Scientist: The target is a HepT-like ribonuclease domain-containing protein from the Terrabacteria group: MSRRSQESYLWDIADSCRAILEFTQGRSFSDYKEDRMLRRAVERELSIVGEAVSQAARRFPEMEQYIGDVRQIVGFRNRIIHAYADVDPAIIWGIVRNEVPPLLEMAEALLGERP

The starting binder is a nanobody, numbered sequentially along its chain: QVQLVESGGGLVQAGGSLRLSCAASGITDSIEFTGWYRQAPGKERELVAGIFYYDDEIYYADSVKGRFTISRDNAKNTVYLQMNSLKPEDTAVYYCAAEVYSGGYKQYWGQGTQVTVSS

Predicted structure:
């Protein structure tokens, strides 16, 4: 089995968080709600973030002290993965606005990048 | 837990106004979004107005823009929907829902209040 380093998980988290912020830059909730392609792209990237956070917390338990509310991020991934119908866009938008920026800042700080 | 109680529904003539209230109780300091949804018979429930607490961003569906106004009173843990220039097409059960981001994602719903607009 390949062994992923802690930095490898942080890279995935940062990369997907940056993508989400880029995709939603300059957009309102109304724009997000009306654009199915944007919604699917954001949901996909958030699923990647949630999986990386979950795996990193399992393999490197010390990361929980830096990730903050791991349960909140993992709970979001589980909601996306287990929902067969469209997730309420208001839930996703709230996460993008409240949770993605501080998670990116943390990942960049731990990688040695300036936040 | 969060509990939501709607009030202010009723029967009104077209062109009239109603003000709905959504009073929240319980552990309310974790609410990040409150929205008003409506469901007419035979139709899917739709979000008509919502307010995001982190920056007070407000959303209105196109069908209600310019006629409905959402606002909140943090001291009373209450969100209002002022509905002006009501049309028969606004007839529906109106529900408030609150989204809490604490230990996971949870959405809480009120029991709904009927709004009926007569022509």

Colleague: The structures and the effect of every swap are inferred from computer predictions, not measured.

Scientist: Binder F33, in CDR1, rests on target A90. What's your best estimate: does F33V strengthen, weaken or preserve binding?

Colleague: Weakens it greatly, by this estimate, with no reliable pose remaining. Valine is probably too short to replace the ring against A90.

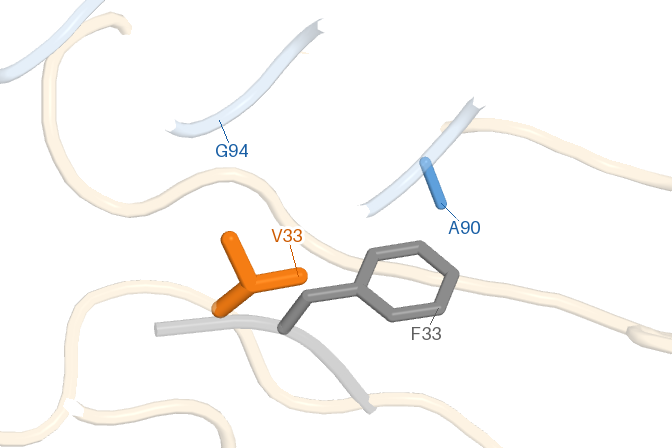
F33V near target A90 and G94, with the old side chain gray, the new one orange and target residues blue. These views use one predicted model apiece and draw its polar contacts as dashes; the text follows the consensus of the predictions, so the two can differ.

Scientist: Y54, in CDR2, hydrogen-bonds to target W93 and lies against R97 and N98. Does Y54R reduce affinity?

Colleague: No, it raises the predicted affinity, and this becomes the working design. Arginine gives up the W93 bond but makes one to N98. A polar side chain may suit this spot better than an aromatic ring.

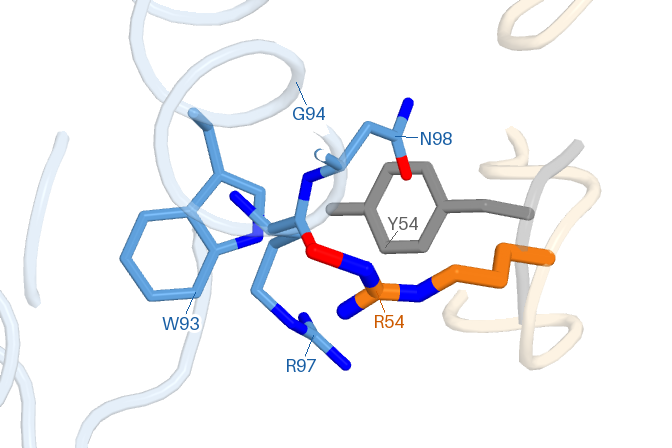
Y54R with target W93, R97 and N98.

Scientist: Y59, also in CDR2, covers target F29, S30 and K33. Would Y59V hurt how the binder sticks?

Colleague: Yes, it's predicted to hurt badly, and the pose becomes uncertain. A small branched side chain presumably cannot span those residues.

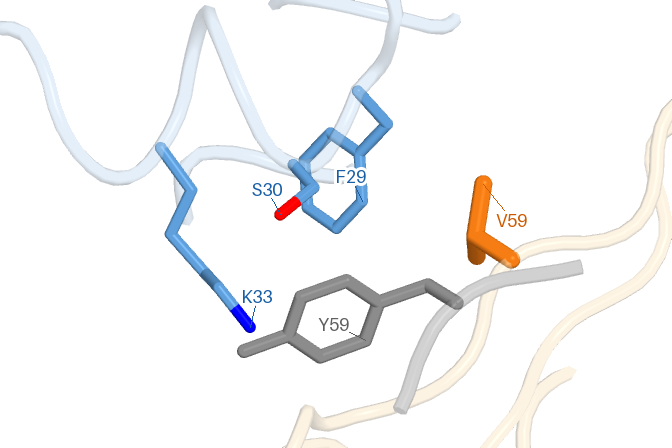
Y59V with target F29, S30 and K33.

Scientist: In the same loop, E57 forms a salt bridge with target R97, hydrogen-bonds to W93 and the F29 backbone, and leans on F29. What's the likely effect of E57K?

Colleague: Likely a large loss in binding, with no dependable pose. Lysine cannot accept those hydrogen bonds, and it would bring a positive charge up to R97.

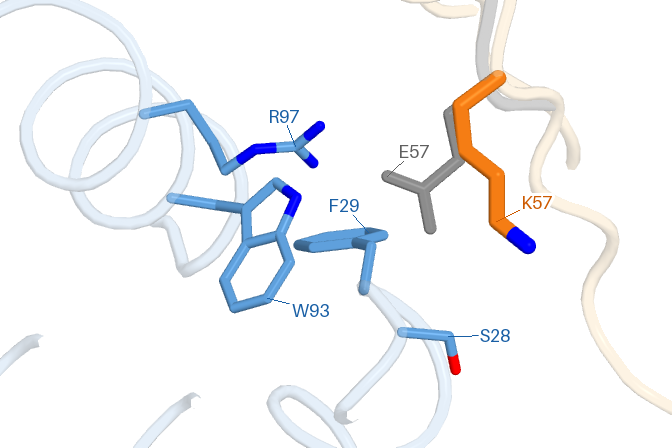
E57K overlaid on the earlier pose, with target F29, W93 and R97.

Scientist: Is a candidate with Y59H, a different ring against target F29, S30 and K33, a poorer binder than the working design?

Colleague: Yes, far poorer in the model. Histidine keeps F29 and S30, even hydrogen-bonding to S30, but loses K33, while binder Y101 loses contact with target I91 and I95. The smaller ring may cover too little.

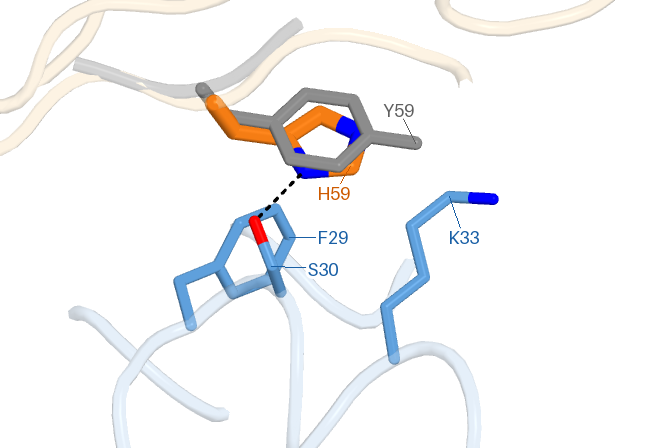
Y59H with target F29, S30 and K33.

Scientist: E32 in CDR1 hydrogen-bonds to target N98. In CDR3, G103 grazes target Q72, and Y105 lies on R79 and I91. Say we combine E32Q, G103D and Y105W. Gain, loss or no real change?

Colleague: A predicted gain, and all three join the working design. Q32 and D103 only brush the target. W105 spreads over target G94, I95, N98 and E99, hydrogen-bonding to that glutamate and, through its backbone, to R79. Binder Q107 picks up target I91, while binder Y101 loses I91, G94 and I95. The broad indole is a plausible cause, but the swaps arrive together, so none can take the credit.

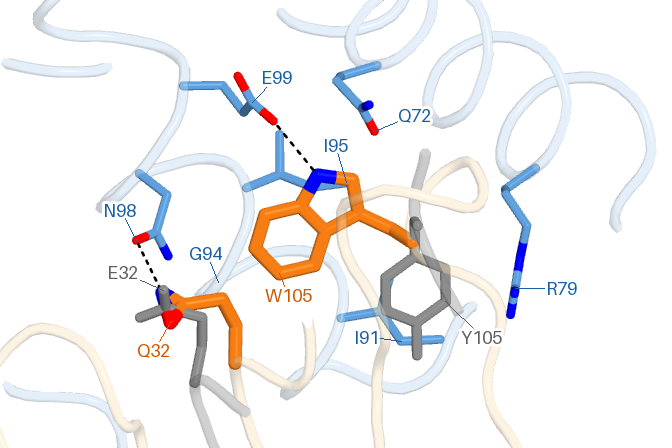
Y105W and E32Q with target R79, G94, I95, N98 and E99.

Scientist: Y59 sits on target F29, S30 and K33, while S102 and D103 in CDR3 skim Q72. Do Y59F, S102D and D103N together strengthen, weaken or preserve binding?

Colleague: They weaken it sharply, by this estimate. F59 keeps the same neighbors, but D102 and N103 make no lasting contact. Despite new contacts elsewhere, binder Y37 loses its bond to target D88, and binder E99 loses A90 and its bond to I91. This candidate alone can't show which swap is responsible.

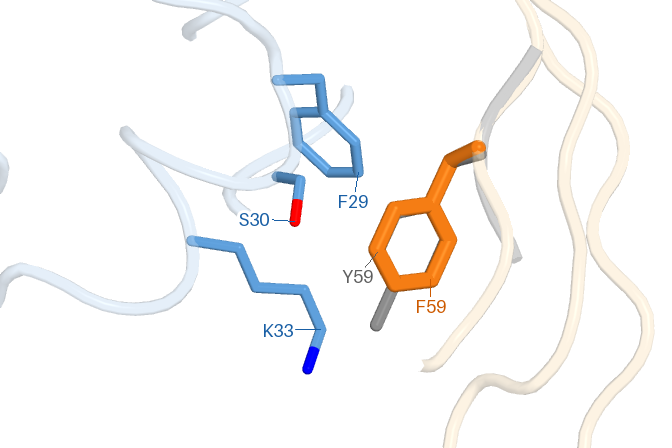
Y59F with target F29, S30 and K33.

Scientist: Take Y59 and S102 again, plus W105, which covers target G94, I95, N98 and E99. Do Y59K, S102L and W105P reduce affinity?

Colleague: Yes, predicted affinity falls steeply, and no convincing pose emerges. Two aromatic surfaces vanish, lysine may repel target K33, and proline may distort CDR3. Any of these could contribute.

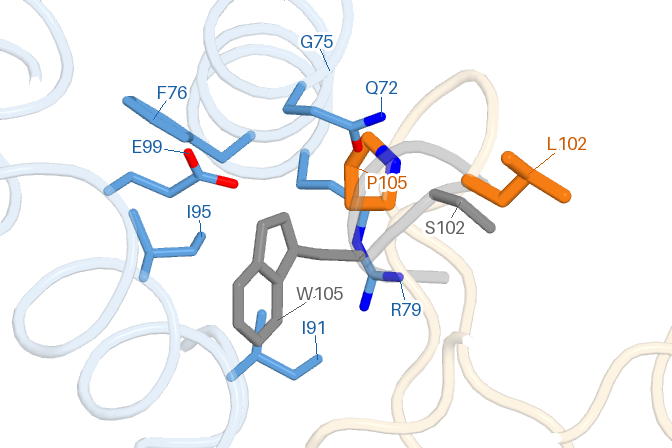
W105P and S102L overlaid on the earlier pose, with target Q72, R79, I95 and E99.

Scientist: F52, in CDR2, nestles against target F29, A90 and W93. R54 touches N98, and S102 skims Q72. Would F52I, R54Y and S102I hurt?

Colleague: Yes, they're predicted to hurt severely, leaving the binder's placement unclear. Restoring Y54 undoes an earlier gain, and isoleucine may fit between the target's rings less well than phenylalanine, but the effects can't be separated.

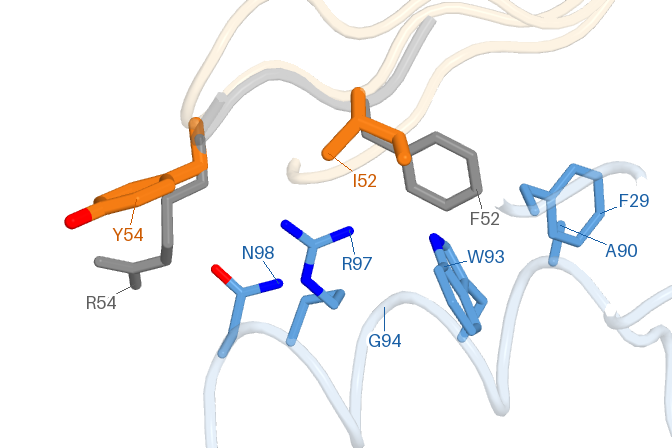
R54Y and F52I overlaid on the earlier pose, with target F29, A90, W93 and N98.

Scientist: What's the likely effect of Y59W, a larger ring on target F29, S30 and K33?

Colleague: Likely a loss in binding, though milder than with valine or histidine. Tryptophan keeps all three neighbors, so the contacts don't explain the drop. Its shape may fit less neatly.

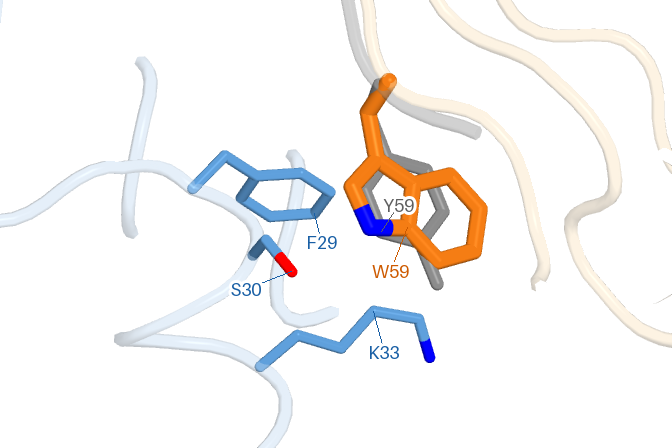
Y59W with target F29, S30 and K33.

Scientist: Q107, in CDR3, hydrogen-bonds to target D88 and touches I91. Is the Q107Y candidate a poorer binder?

Colleague: Yes, it's predicted to be much poorer, without a trustworthy pose. A rigid, bulky ring probably cannot reproduce the slim amide's bond to D88.

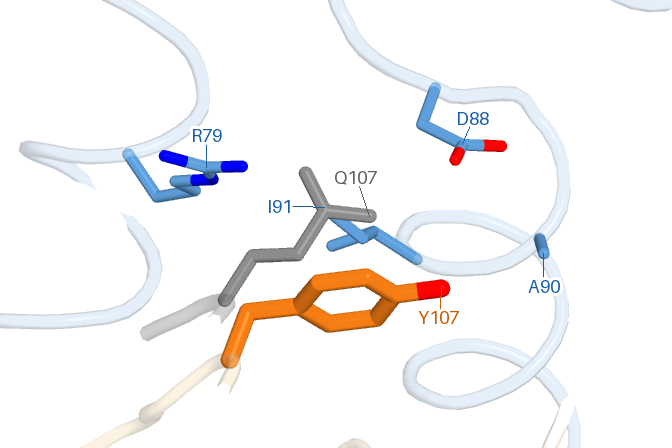
Q107Y with target D88, A90 and I91.

Scientist: Say we put in E57R, where the glutamate bonds to target F29, W93 and R97. Gain, loss or no real change?

Colleague: A large predicted loss, with no settled pose. As with lysine, a salt bridge to R97 would probably turn into repulsion.

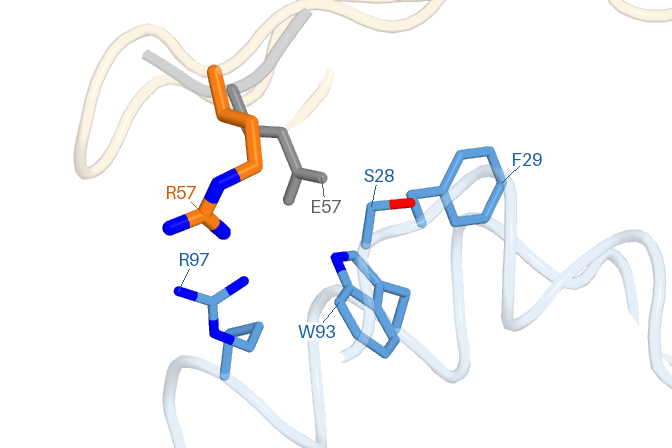
E57R overlaid on the earlier pose, with target F29, W93 and R97.

Scientist: Does Y59Q, an amide in place of the ring on target F29, S30 and K33, strengthen, weaken or preserve binding?

Colleague: Weakens it greatly, by this estimate, and the pose is in doubt. Polarity without a broad ring seems insufficient here.

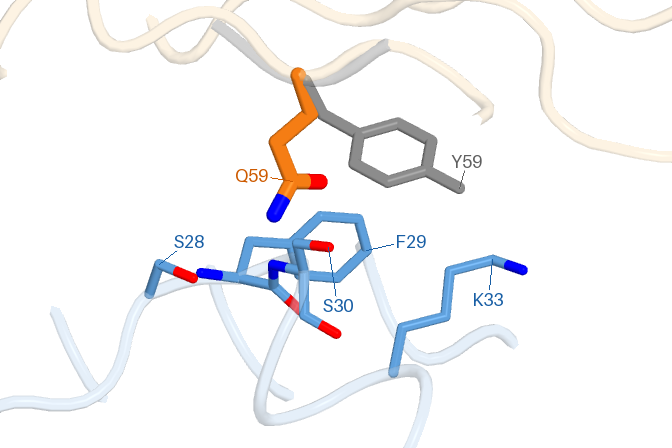
Y59Q overlaid on the earlier pose, with target F29, S30 and K33.

Scientist: Y59F alone removes just the hydroxyl from that ring. Does it reduce affinity?

Colleague: Yes, the computed drop is large, so this swap could account for the earlier loss alongside S102D and D103N. F59 still touches target F29, S30 and K33, and some contacts form elsewhere, but binder E99 loses target A90 and its bond to I91, and binder W105 loses G94. The hydroxyl seems to matter, though the local contacts don't show why.

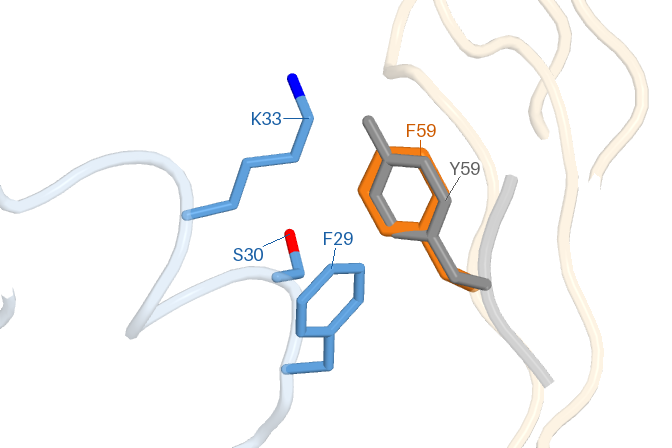
Y59F with target F29, S30 and K33.

Scientist: Y101, in CDR3, now only grazes target Q72. Would Y101F hurt?

Colleague: No, likely no real effect, so tyrosine stays. F101 settles on target G94 and N98, while binder W105 loses N98 and its bond to target E99. The changes may cancel out.

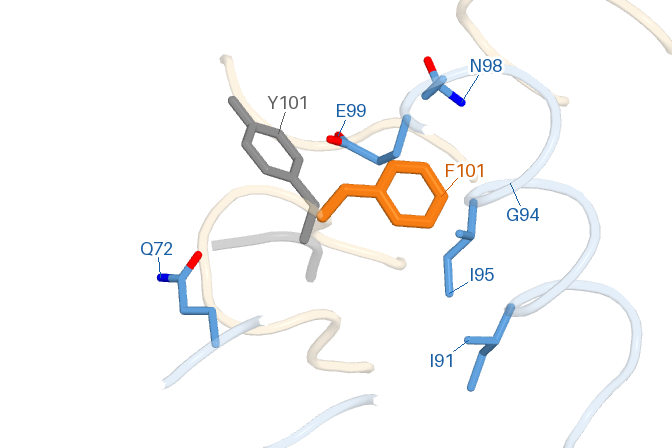
Y101F with target Q72, G94, N98 and E99.

Scientist: F33 rests on target A90, and Y101 and S102 brush Q72. What's the likely effect of F33K, Y101N and S102T?

Colleague: Likely a heavy loss in binding, with no credible pose. F33K is my suspect, since it puts a charge against nonpolar A90 and valine also fares badly there, but it isn't isolated.

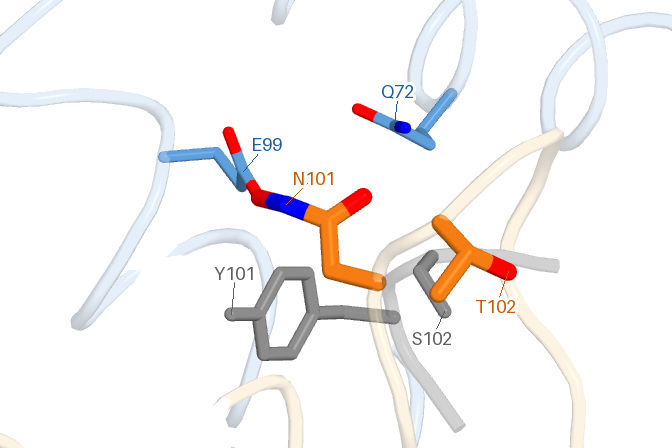
Y101N and S102T with target Q72 and E99.

Scientist: The binder's E99, in CDR3, lies on target A90 and I91, hydrogen-bonds to the I91 backbone and sits near D88. Is the E99I candidate a poorer binder?

Colleague: No, it's predicted to bind better, and it becomes the working design. Isoleucine keeps A90 and I91, and binder G104 gains a backbone bond to target Q72. Matching a nonpolar patch and removing a negative charge beside D88 probably outweigh the lost hydrogen bond.

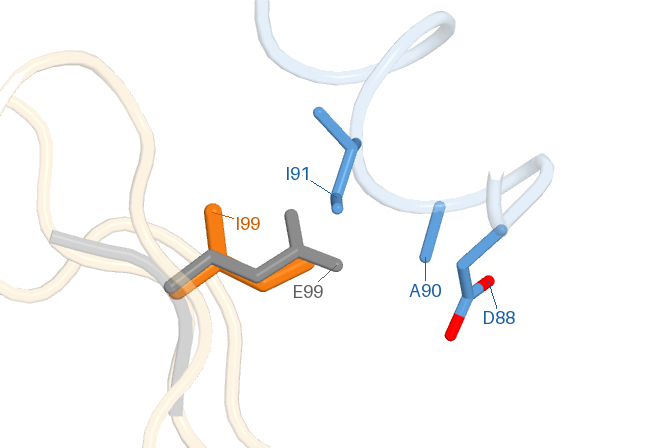
E99I with target D88, A90 and I91.

Scientist: Y101 now lies against target Q72 and E99. Say we make Y101A. Gain, loss or no real change?

Colleague: No real change is predicted, so Y101 remains. Alanine hardly reaches Q72, and binder G104 loses its bond there, while binder Q32 gains contact with target N98. The ring seems dispensable.

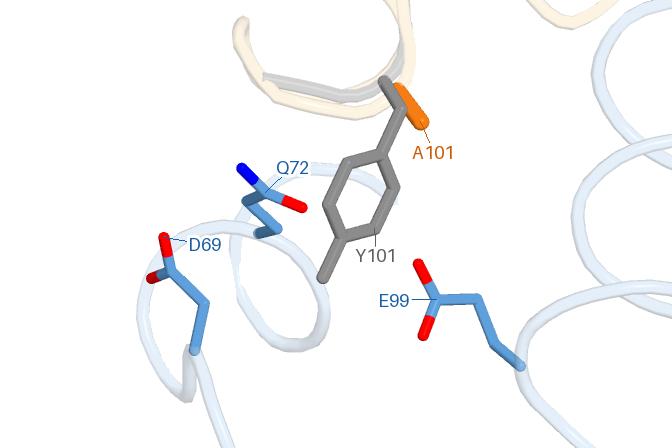
Y101A with target D69, Q72 and E99.

Scientist: R54 now lies along target R97 and N98, bonding to the R97 backbone close to that residue's positive charge. Does R54N strengthen, weaken or preserve binding?

Colleague: Preserves it, by this estimate, and R54 is kept. Asparagine touches only N98. Losing the backbone bond may be offset by relieving the repulsion, and a positive charge appears unnecessary here.

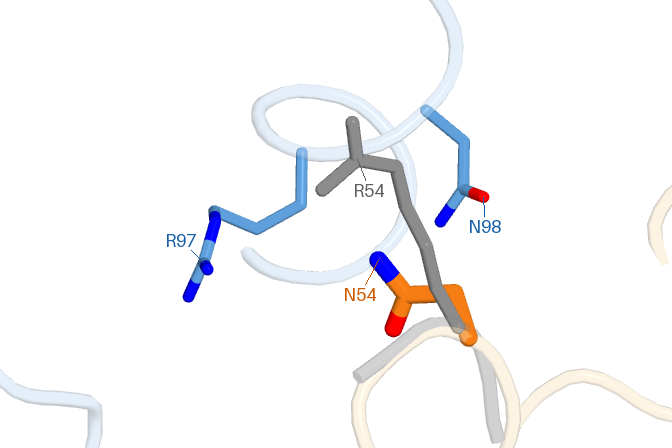
R54N with target R97 and N98.

Scientist: Which design comes out best, and what does this target want?

Colleague: The best carries E32Q, Y54R, E99I, G103D and Y105W, and is predicted to bind far better than the start, in a confidently modelled pose: QVQLVESGGGLVQAGGSLRLSCAASGITDSIQFTGWYRQAPGKERELVAGIFYRDDEIYYADSVKGRFTISRDNAKNTVYLQMNSLKPEDTAVYYCAAIVYSDGWKQYWGQGTQVTVSS

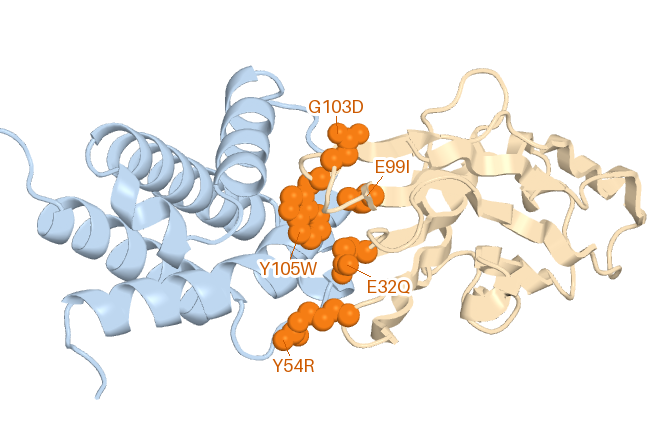
The final complex, target pale blue and binder pale orange, with side chains that differ from the start as orange spheres.

Colleague: The predictions favor aromatic binder residues on the patch around target F29, A90 and W93: F33, specifically tyrosine at 59, and probably F52, though it is never changed alone. They favor an acidic E57 facing target R97, which binder D55 also pairs with, and a slim Q107 bonding to target D88 alongside framework Y37.

In CDR3, they favor nonpolar I99 on target A90 and I91. W105 covers target G94 to E99 broadly, though its own share of the gain is unproven. Binder position 54 accepts arginine or asparagine beside target N98, and 101 tolerates phenylalanine or alanine.

The predictions argue against a positive charge at binder position 57, an acid at 99, a bulky ring at 107, a smaller side chain at 33, and even the most conservative swap at 59.